# Side-chain choices at a nanobody interface with a TfoX domain

The target was a TfoX N-terminal domain-containing protein from Bacteroidota: MKISLLKAFFAKFNSKNYFMAYSTDLADRIRERLSEVAGIEVSEKKMFSGLSFLVNGKMCINVSHDNLMCRYDPDLEEEVSEKNGFLPMMMKGKQLKGYCYVEPAGFQKPDDFEYWIKICLEYNSIAKASKKK

The starting binder was a nanobody (VHH): QLQLVESGGGLVQPGGSLRLSCEASGSNALIPQMAWYRQAPGKQRELVAWITMIGSTNYADSVKGRFTISRDNAKNTVYLQMNSLRPEDTAIYYCAANTILGGIADTHWGKGTPVTVSS

The two are predicted to dock like this:
Amino acid sequence: MKISLLKAFFAKFNSKNYFMAYSTDLADRIRERLSEVAGIEVSEKKMFSGLSFLVNGKMCINVSHDNLMCRYDPDLEEEVSEKNGFLPMMMKGKQLKGYCYVEPAGFQKPDDFEYWIKICLEYNSIAKASKKK
Amino acid sequence: QLQLVESGGGLVQPGGSLRLSCEASGSNALIPQMAWYRQAPGKQRELVAWITMIGSTNYADSVKGRFTISRDNAKNTVYLQMNSLRPEDTAIYYCAANTILGGIADTHWGKGTPVTVSS
């Protein structure tokens, strides 16, 4: 009874949040994970169907509806393009390397989610290192 | 500068149809998401529909089944096919785009195109 009532309460609460343009659960997962990273400034920018997480003033990773939208080192494109849930980003009929969407199947497991977070953070830090030179 | 230019608005009778278009030009920014919003007199601007580069869509409940959003990524153009129009659809319709350029995320708005549905 008590557990069932609590689950029904969360289901009703999640139903209200589901009317939002993007997954707030996914956004919370990213926010929590980024909060564990020392020495970075994180800000958020709301988009029509998503939420952009900016690390040190630059896009790191986004929620787009129920998908991740990732920014990573273009040199990783061959590896990244083989990952489960990968969707290429197309610009003027040509694939834009270094950006992708990831469908939920590609980040349900904690290790898969961590993969995407890690490559996005690594690229973000490389851009900072290049600027300082 | 990214520019968003709407067209296709006008005066139409209830039950009629209109097709809105919006072309994004003047920038090489990535445009992950485009949307249509509307604002009726005395009301707040509200989301009508959005579409991503990969074709995912969503609609406000008030227009679902009557309006269809679509996108031509080669032309950076978004469309809104509006069928079975009602007087409550009367509003200024705004095109909007989420952009990414050089790692900077931004939002751009068109000037709007008026739609009037009246008998």

The site centred on a target loop containing Met47, Phe48 and Ser49. Binder Ala35, Tyr37, Ala96, Asn98, Thr107 and Trp109 surrounded the phenylalanine, while Gln33 and Trp50 met the serine. The binding loops, CDR1 to CDR3, also covered a largely nonpolar target surface that included Met59, Met69, Met89, Tyr99 and Tyr101.

All structures and outcomes here were computed from predicted complexes, not measured. Each round made one or two swaps in the parent sequence, meaning the best design so far. Numbering runs sequentially along each chain and follows no antibody scheme.

## Around target Phe48 and Ser49

Round 1 made Thr107→Ser in CDR3, where the threonine lay against target Phe48. The swap was predicted to be harmless, and the parent sequence stayed. Serine still touched the ring, although the binder shifted and traded some contacts elsewhere. The threonine's methyl group appeared dispensable.

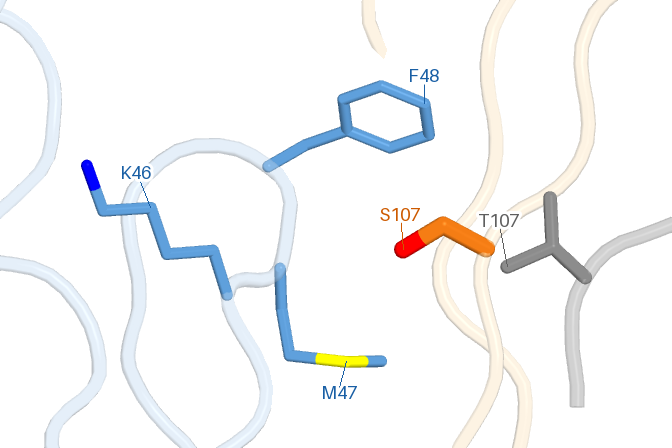
Thr107→Ser beside target Met47 and Phe48, with the old side chain in gray, the new one in orange and target residues in blue. These views use one predicted model apiece and draw its polar contacts as dashes; the text follows the consensus of the predictions, so the two can differ.

Round 2 tried Gln33→Leu in CDR1. The glutamine had hydrogen-bonded to target Ser49 and Ser64, including the Ser49 backbone. Predicted affinity was lower, and the swap was dropped. The variant could not be placed reliably, so its contacts were unknown, but a leucine side chain cannot form hydrogen bonds and probably suited this polar spot poorly.

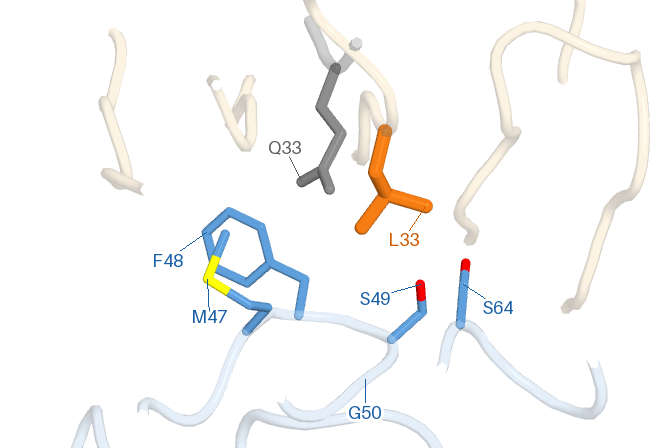
Gln33→Leu near target Phe48, Ser49 and Ser64.

## The target's lysines and His65

In round 3, Gly103→Asp changed a CDR3 residue that shared a backbone hydrogen bond with target Met59. Predicted affinity was about the same, so glycine stayed. The aspartate lost that bond but rested against target Lys58 and formed a salt bridge with Arg71. The gain and the loss may have cancelled.

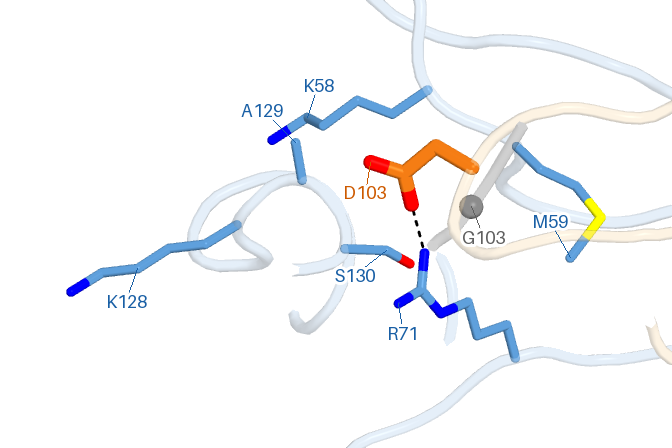
Gly103→Asp with target Lys58, Met59 and Arg71.

Round 4 introduced Asn28→Glu in CDR1, where the asparagine only grazed target Met91 and Lys92. This was predicted to be harmless and was not carried forward. Glutamate formed a salt bridge with Lys92, but such pairs often yield little at the edge of an interface, where water competes for both charges.

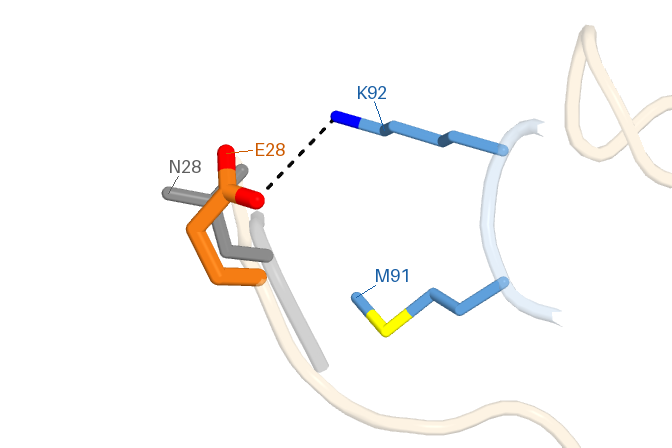
Asn28→Glu beside target Met91 and Lys92.

Round 5 made Ser56→Ile at a CDR2 position with no consistent target contact. Predicted affinity was higher, and Ile56 entered the parent sequence. The isoleucine lay against target His65, suggesting that its larger, nonpolar side chain covered surface that serine had left open.

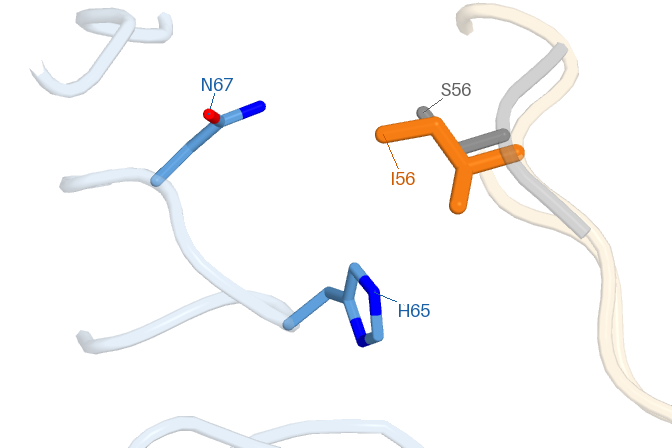
Ser56→Ile near target His65 and Asn67.

Round 6 tested Gly103→Tyr, again replacing the glycine paired with the backbone of target Met59. The swap was predicted to be harmful and was set aside. Tyrosine kept the backbone bond and added contacts with target Lys58, Met59 and Lys128, so the contacts did not explain the loss. Since aspartate had been tolerated, the bulky ring may have been the difficulty.

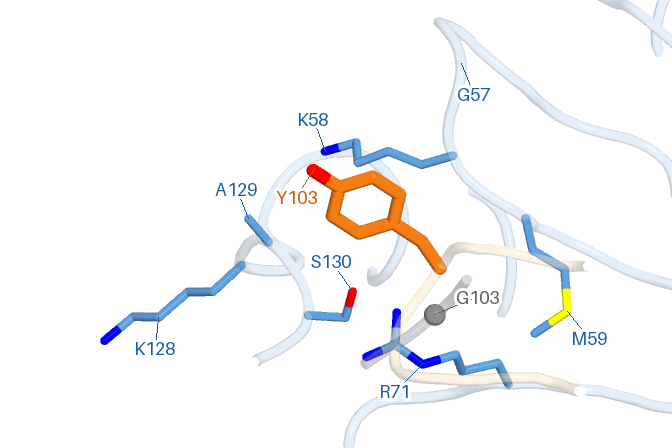
Gly103→Tyr among target Lys58, Met59, Arg71 and Lys128.

## The methionine-rich surface and the central loop

Round 7 combined Leu30→Met in CDR1 with Ala97→Leu in CDR3. Leu30 had nestled among target Met89, Met91, Leu96 and Tyr99, while Ala97 scarcely reached Phe48. The pair lowered predicted affinity and was rejected. Met30 kept the leucine's partners except Met91, and Leu97 remained marginal to the interface. Either a poorer fit at 30 or crowding at 97 could have been responsible.

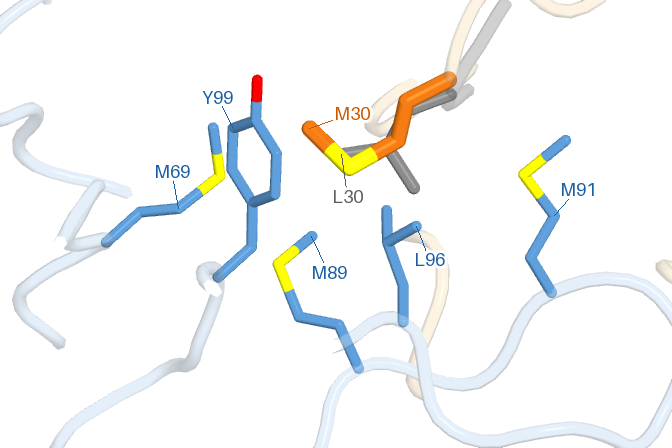
Leu30→Met with target Met89, Met91, Leu96 and Tyr99.

In round 8, Trp50→Ser removed a large CDR2 ring that touched target Ala21, Phe48, Ser49 and His65. Predicted affinity was much higher, and Ser50 joined the parent sequence. Serine hydrogen-bonded to target Ser49, while a salt bridge between binder Asp106 and target Lys45 disappeared. Despite its broad contact, the tryptophan had perhaps fitted awkwardly among the neighbours it had in this parent.

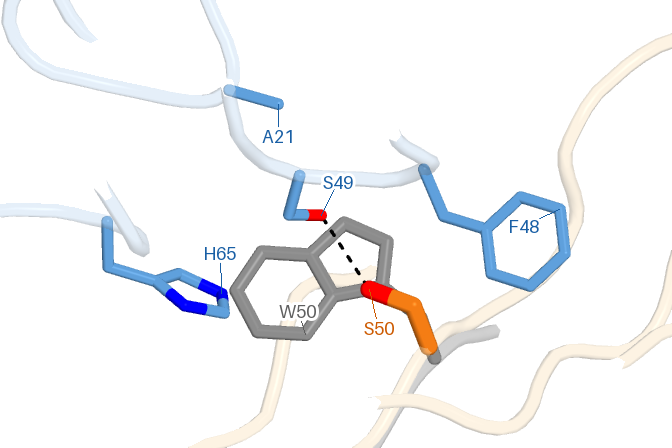
Trp50→Ser beside target Ala21, Phe48, Ser49 and His65.

Round 9 paired Pro32→Phe in CDR1 with Met53→Ser in CDR2. The proline had touched target Met69 and bonded through its backbone to Tyr101, and the methionine had leaned on target Met89. Together the swaps were predicted to be harmful, and neither was kept. Phe32 added contacts with target Met47 and Met89, and Ser53 bonded to the Met90 backbone. However, the binder shifted, separating its Gln33 from target Ser49 and its Ile56 from His65. Those losses may have outweighed the gains, though neither swap could be singled out.

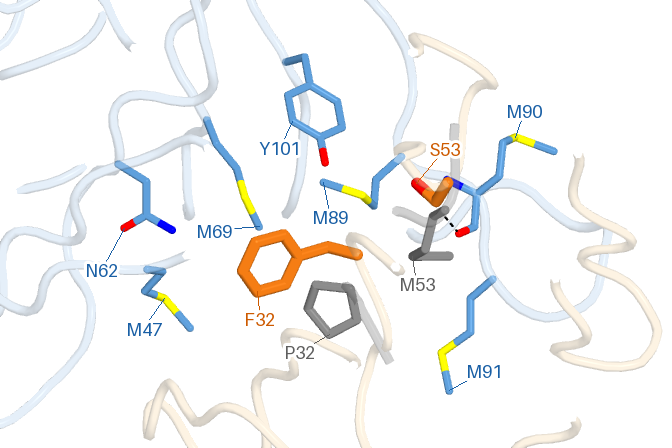
Pro32→Phe and Met53→Ser with target Met47, Met69, Met89, Met90 and Tyr101.

## Along CDR3

Round 10 made Ile104→Gln, at a residue that only brushed target Gly57 and Lys58. Predicted affinity was much lower, so isoleucine stayed. Glutamine made faint contact with target Gly57 and Ser130, and binder Ala105 and Asp106 even gained polar interactions with target Lys45. These contacts did not account for the drop.

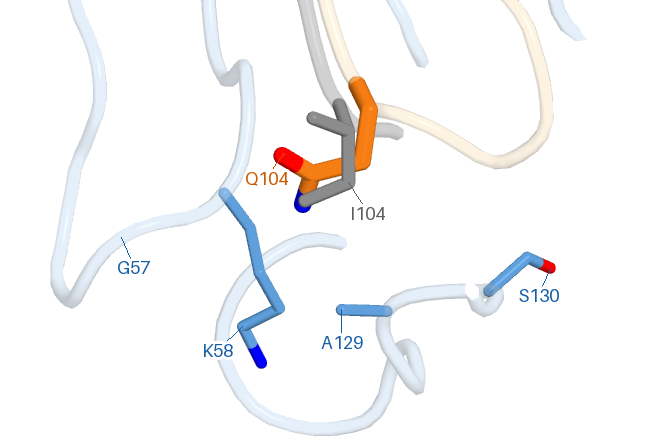
Ile104→Gln near target Gly57, Lys58 and Ser130.

Round 11 combined Asn28→Glu with Asn98→Leu. Asn28 lay just within reach of target Met91 and Lys92, whereas Asn98 pressed against Met47 and Phe48 and hydrogen-bonded to the Phe48 backbone. The combination was predicted to be very harmful and was discarded. Glu28 again paired with Lys92, and Leu98 kept the packing without the hydrogen bond. Because Glu28 alone had been harmless in an earlier parent, the lost bond at 98 was the likelier cause.

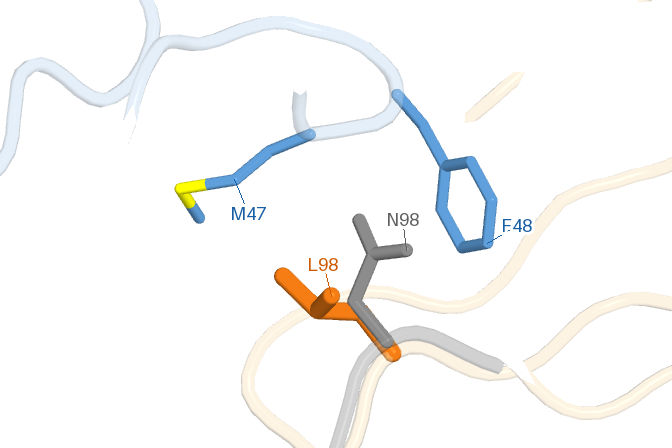
Asn98→Leu against target Met47 and Phe48.

## Between the central loop and target residues 19 to 21

Round 12 tried Asn58→Asp in CDR2, where the asparagine skimmed target Ala21, Ser49 and His65. The swap was predicted to be helpful and became part of the parent sequence. Asp58 and binder framework residue Leu47 both reached target Met20, while binder Gln33 gained contact with target Met47 and a bond to the Phe48 backbone. No salt bridge appeared, so the benefit may have come from better seating of the surrounding residues.

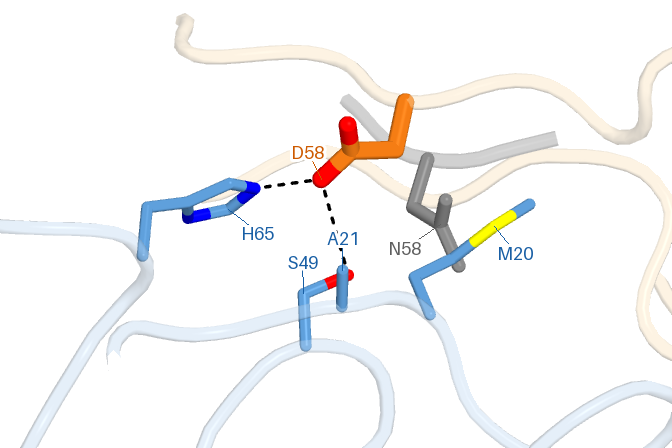
Asn58→Asp with target Met20, Ala21, Ser49 and His65.

In round 13, Ser50→Trp put the ring back in place of the serine bonded to target Ser49. Predicted affinity was much lower, and the parent kept Ser50. Tryptophan contacted target Phe19, Ala21, Phe48 and Ser49, but binder Pro32 lost its interactions with target Met47 and Tyr101, and Gln33 no longer rested on Phe48. As round 8 had suggested, the ring seemed to sit poorly with these neighbours.

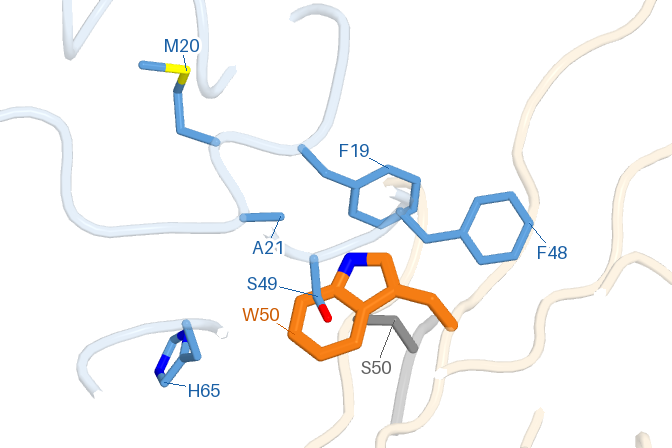
Ser50→Trp beside target Phe19, Ala21, Phe48 and Ser49.

Round 14 made Gln33→Asp and Ser50→Trp together. Gln33 had lain along target Met47, Phe48 and Ser49, bonding to the backbone of the latter two, and Ser50 had bonded to Ser49. Predicted affinity was higher, and both swaps entered the parent sequence.

Asp33 kept those backbone bonds and added one to the Ser49 side chain. Trp50 touched target Phe19, Phe48 and Ser49 and now bonded to the Phe48 backbone. Only position 33 distinguished this variant from that of round 13, so aspartate made the difference when tryptophan was present. Its shorter side chain may have held the loop while leaving room for the ring. It was not tested alongside Ser50.

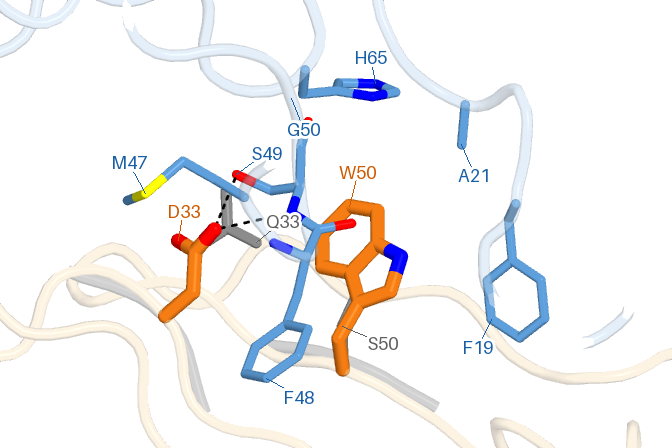
Gln33→Asp and Ser50→Trp around target Phe19, Met47, Phe48 and Ser49.

## CDR2 and the rim of the site

Round 15 joined Ile54→Phe in CDR2 with Asp106→Gly in CDR3. Ile54 had rested on target Tyr101, and Asp106 made only passing contact with Lys45. The pair was predicted to be harmful and was dropped. Phe54 reached target Leu87 as well as Tyr101, Gly106 remained peripheral, and binder Thr107 gained a bond to Lys45. Added bulk or a looser CDR3 might have been costly, but the two effects could not be separated.

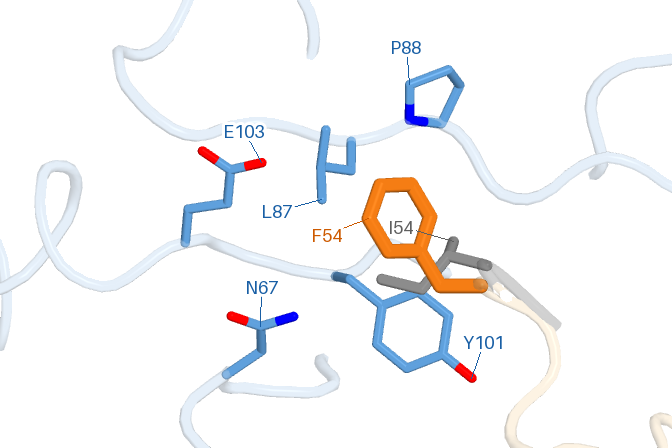
Ile54→Phe near target Leu87, Pro88 and Tyr101.

Round 16 tested Trp50→Glu, replacing the residue that lay against target Phe19, Phe48 and Ser49 and bonded to the Phe48 backbone. Predicted affinity was lower, so tryptophan remained. Glutamate touched target Met20 and Phe48 but lacked the hydrogen bond, and neither it nor binder Asp58 packed against Phe19. The lost aromatic contact, or an extra negative charge near binder Asp33, plausibly explained the result.

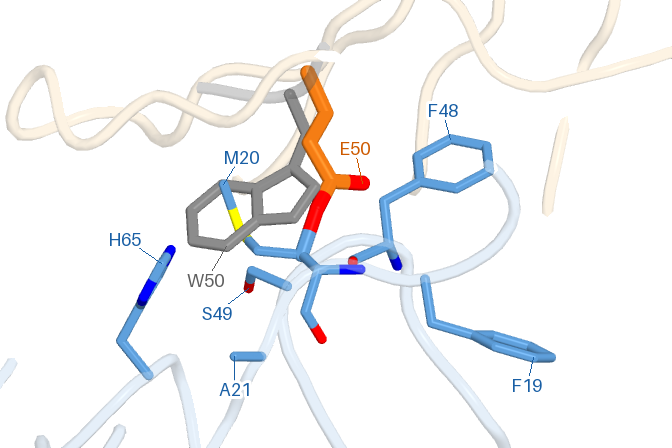
Trp50→Glu with target Phe19, Met20, Phe48 and Ser49.

Round 17 combined Tyr59→Pro in CDR2 with Gly102→Asn in CDR3. Tyr59 had lightly touched target Phe19, and Gly102 had grazed Lys58 and Arg71. Predicted affinity hardly moved, leaving the parent unchanged. Pro59 had no lasting target contact, Asn102 only skirted Arg71 and the target's C-terminal tail, and binder Asp58 came away from Phe19. Both swapped positions seemed to contribute little directly.

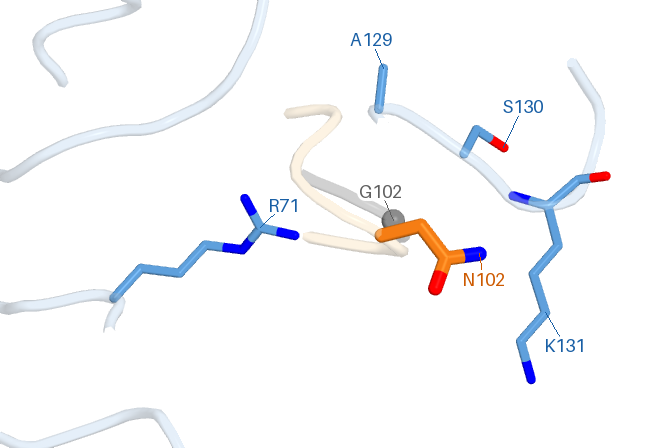
Gly102→Asn near target Arg71, Ala129, Ser130 and Lys131.

In round 18, Asp58→Gly removed a side chain that lay against target Phe19. The swap was predicted to be harmless but was not adopted. Glycine made no regular target contact, and binder Trp50 lost its bond to the Phe48 backbone. Neither interaction appeared essential, and the earlier benefit of Asp58 may have depended on the parent in which it was tried.

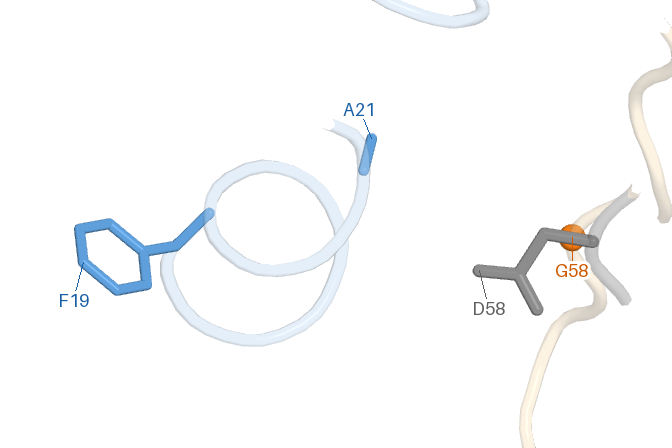
Asp58→Gly beside target Phe19 and Ala21.

## The interface as a whole

The best design overall came from round 14: QLQLVESGGGLVQPGGSLRLSCEASGSNALIPDMAWYRQAPGKQRELVAWITMIGITDYADSVKGRFTISRDNAKNTVYLQMNSLRPEDTAIYYCAANTILGGIADTHWGKGTPVTVSS

It differed from the start by Gln33→Asp, Ser56→Ile and Asn58→Asp, with position 50 back at tryptophan. Its predicted affinity was much higher than that of the starting binder, and its interface was modelled with confidence.

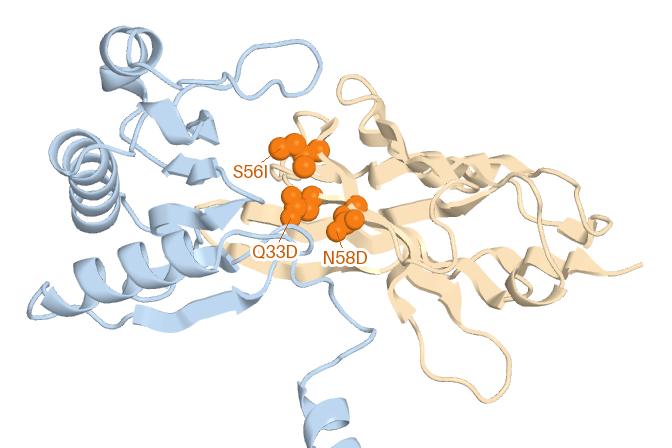
The whole final complex, with the target in pale blue, the binder in pale orange and the side chains that differ from the start as orange spheres.

The predictions favored a binder that enclosed target Phe48 with small and aromatic residues (Ala35, Ala96 and Tyr37) while hydrogen-bonding to the backbone of the same loop. That called for polar side chains at binder positions 33 and 98, and variants with leucine at either fared worse. Positions 33 and 50 were best chosen together: serine suited 50 alongside Gln33, but the best pairing was Asp33 with Trp50, where glutamate was a poorer substitute for the ring.

Around this centre, the favored design placed nonpolar side chains on the target: Leu30 on Met89, Leu96 and Tyr99, Pro32 on Met47 and Met69, Met53 and Ile54 on Tyr101, Ile56 on His65, and Ile100 on Met59 and Tyr99. New salt bridges at the rim brought no predicted gain. The predictions argued against tyrosine at binder position 103, glutamine at 104 and Trp50 alongside Gln33, and against judging a side chain only by how much of the target it touched.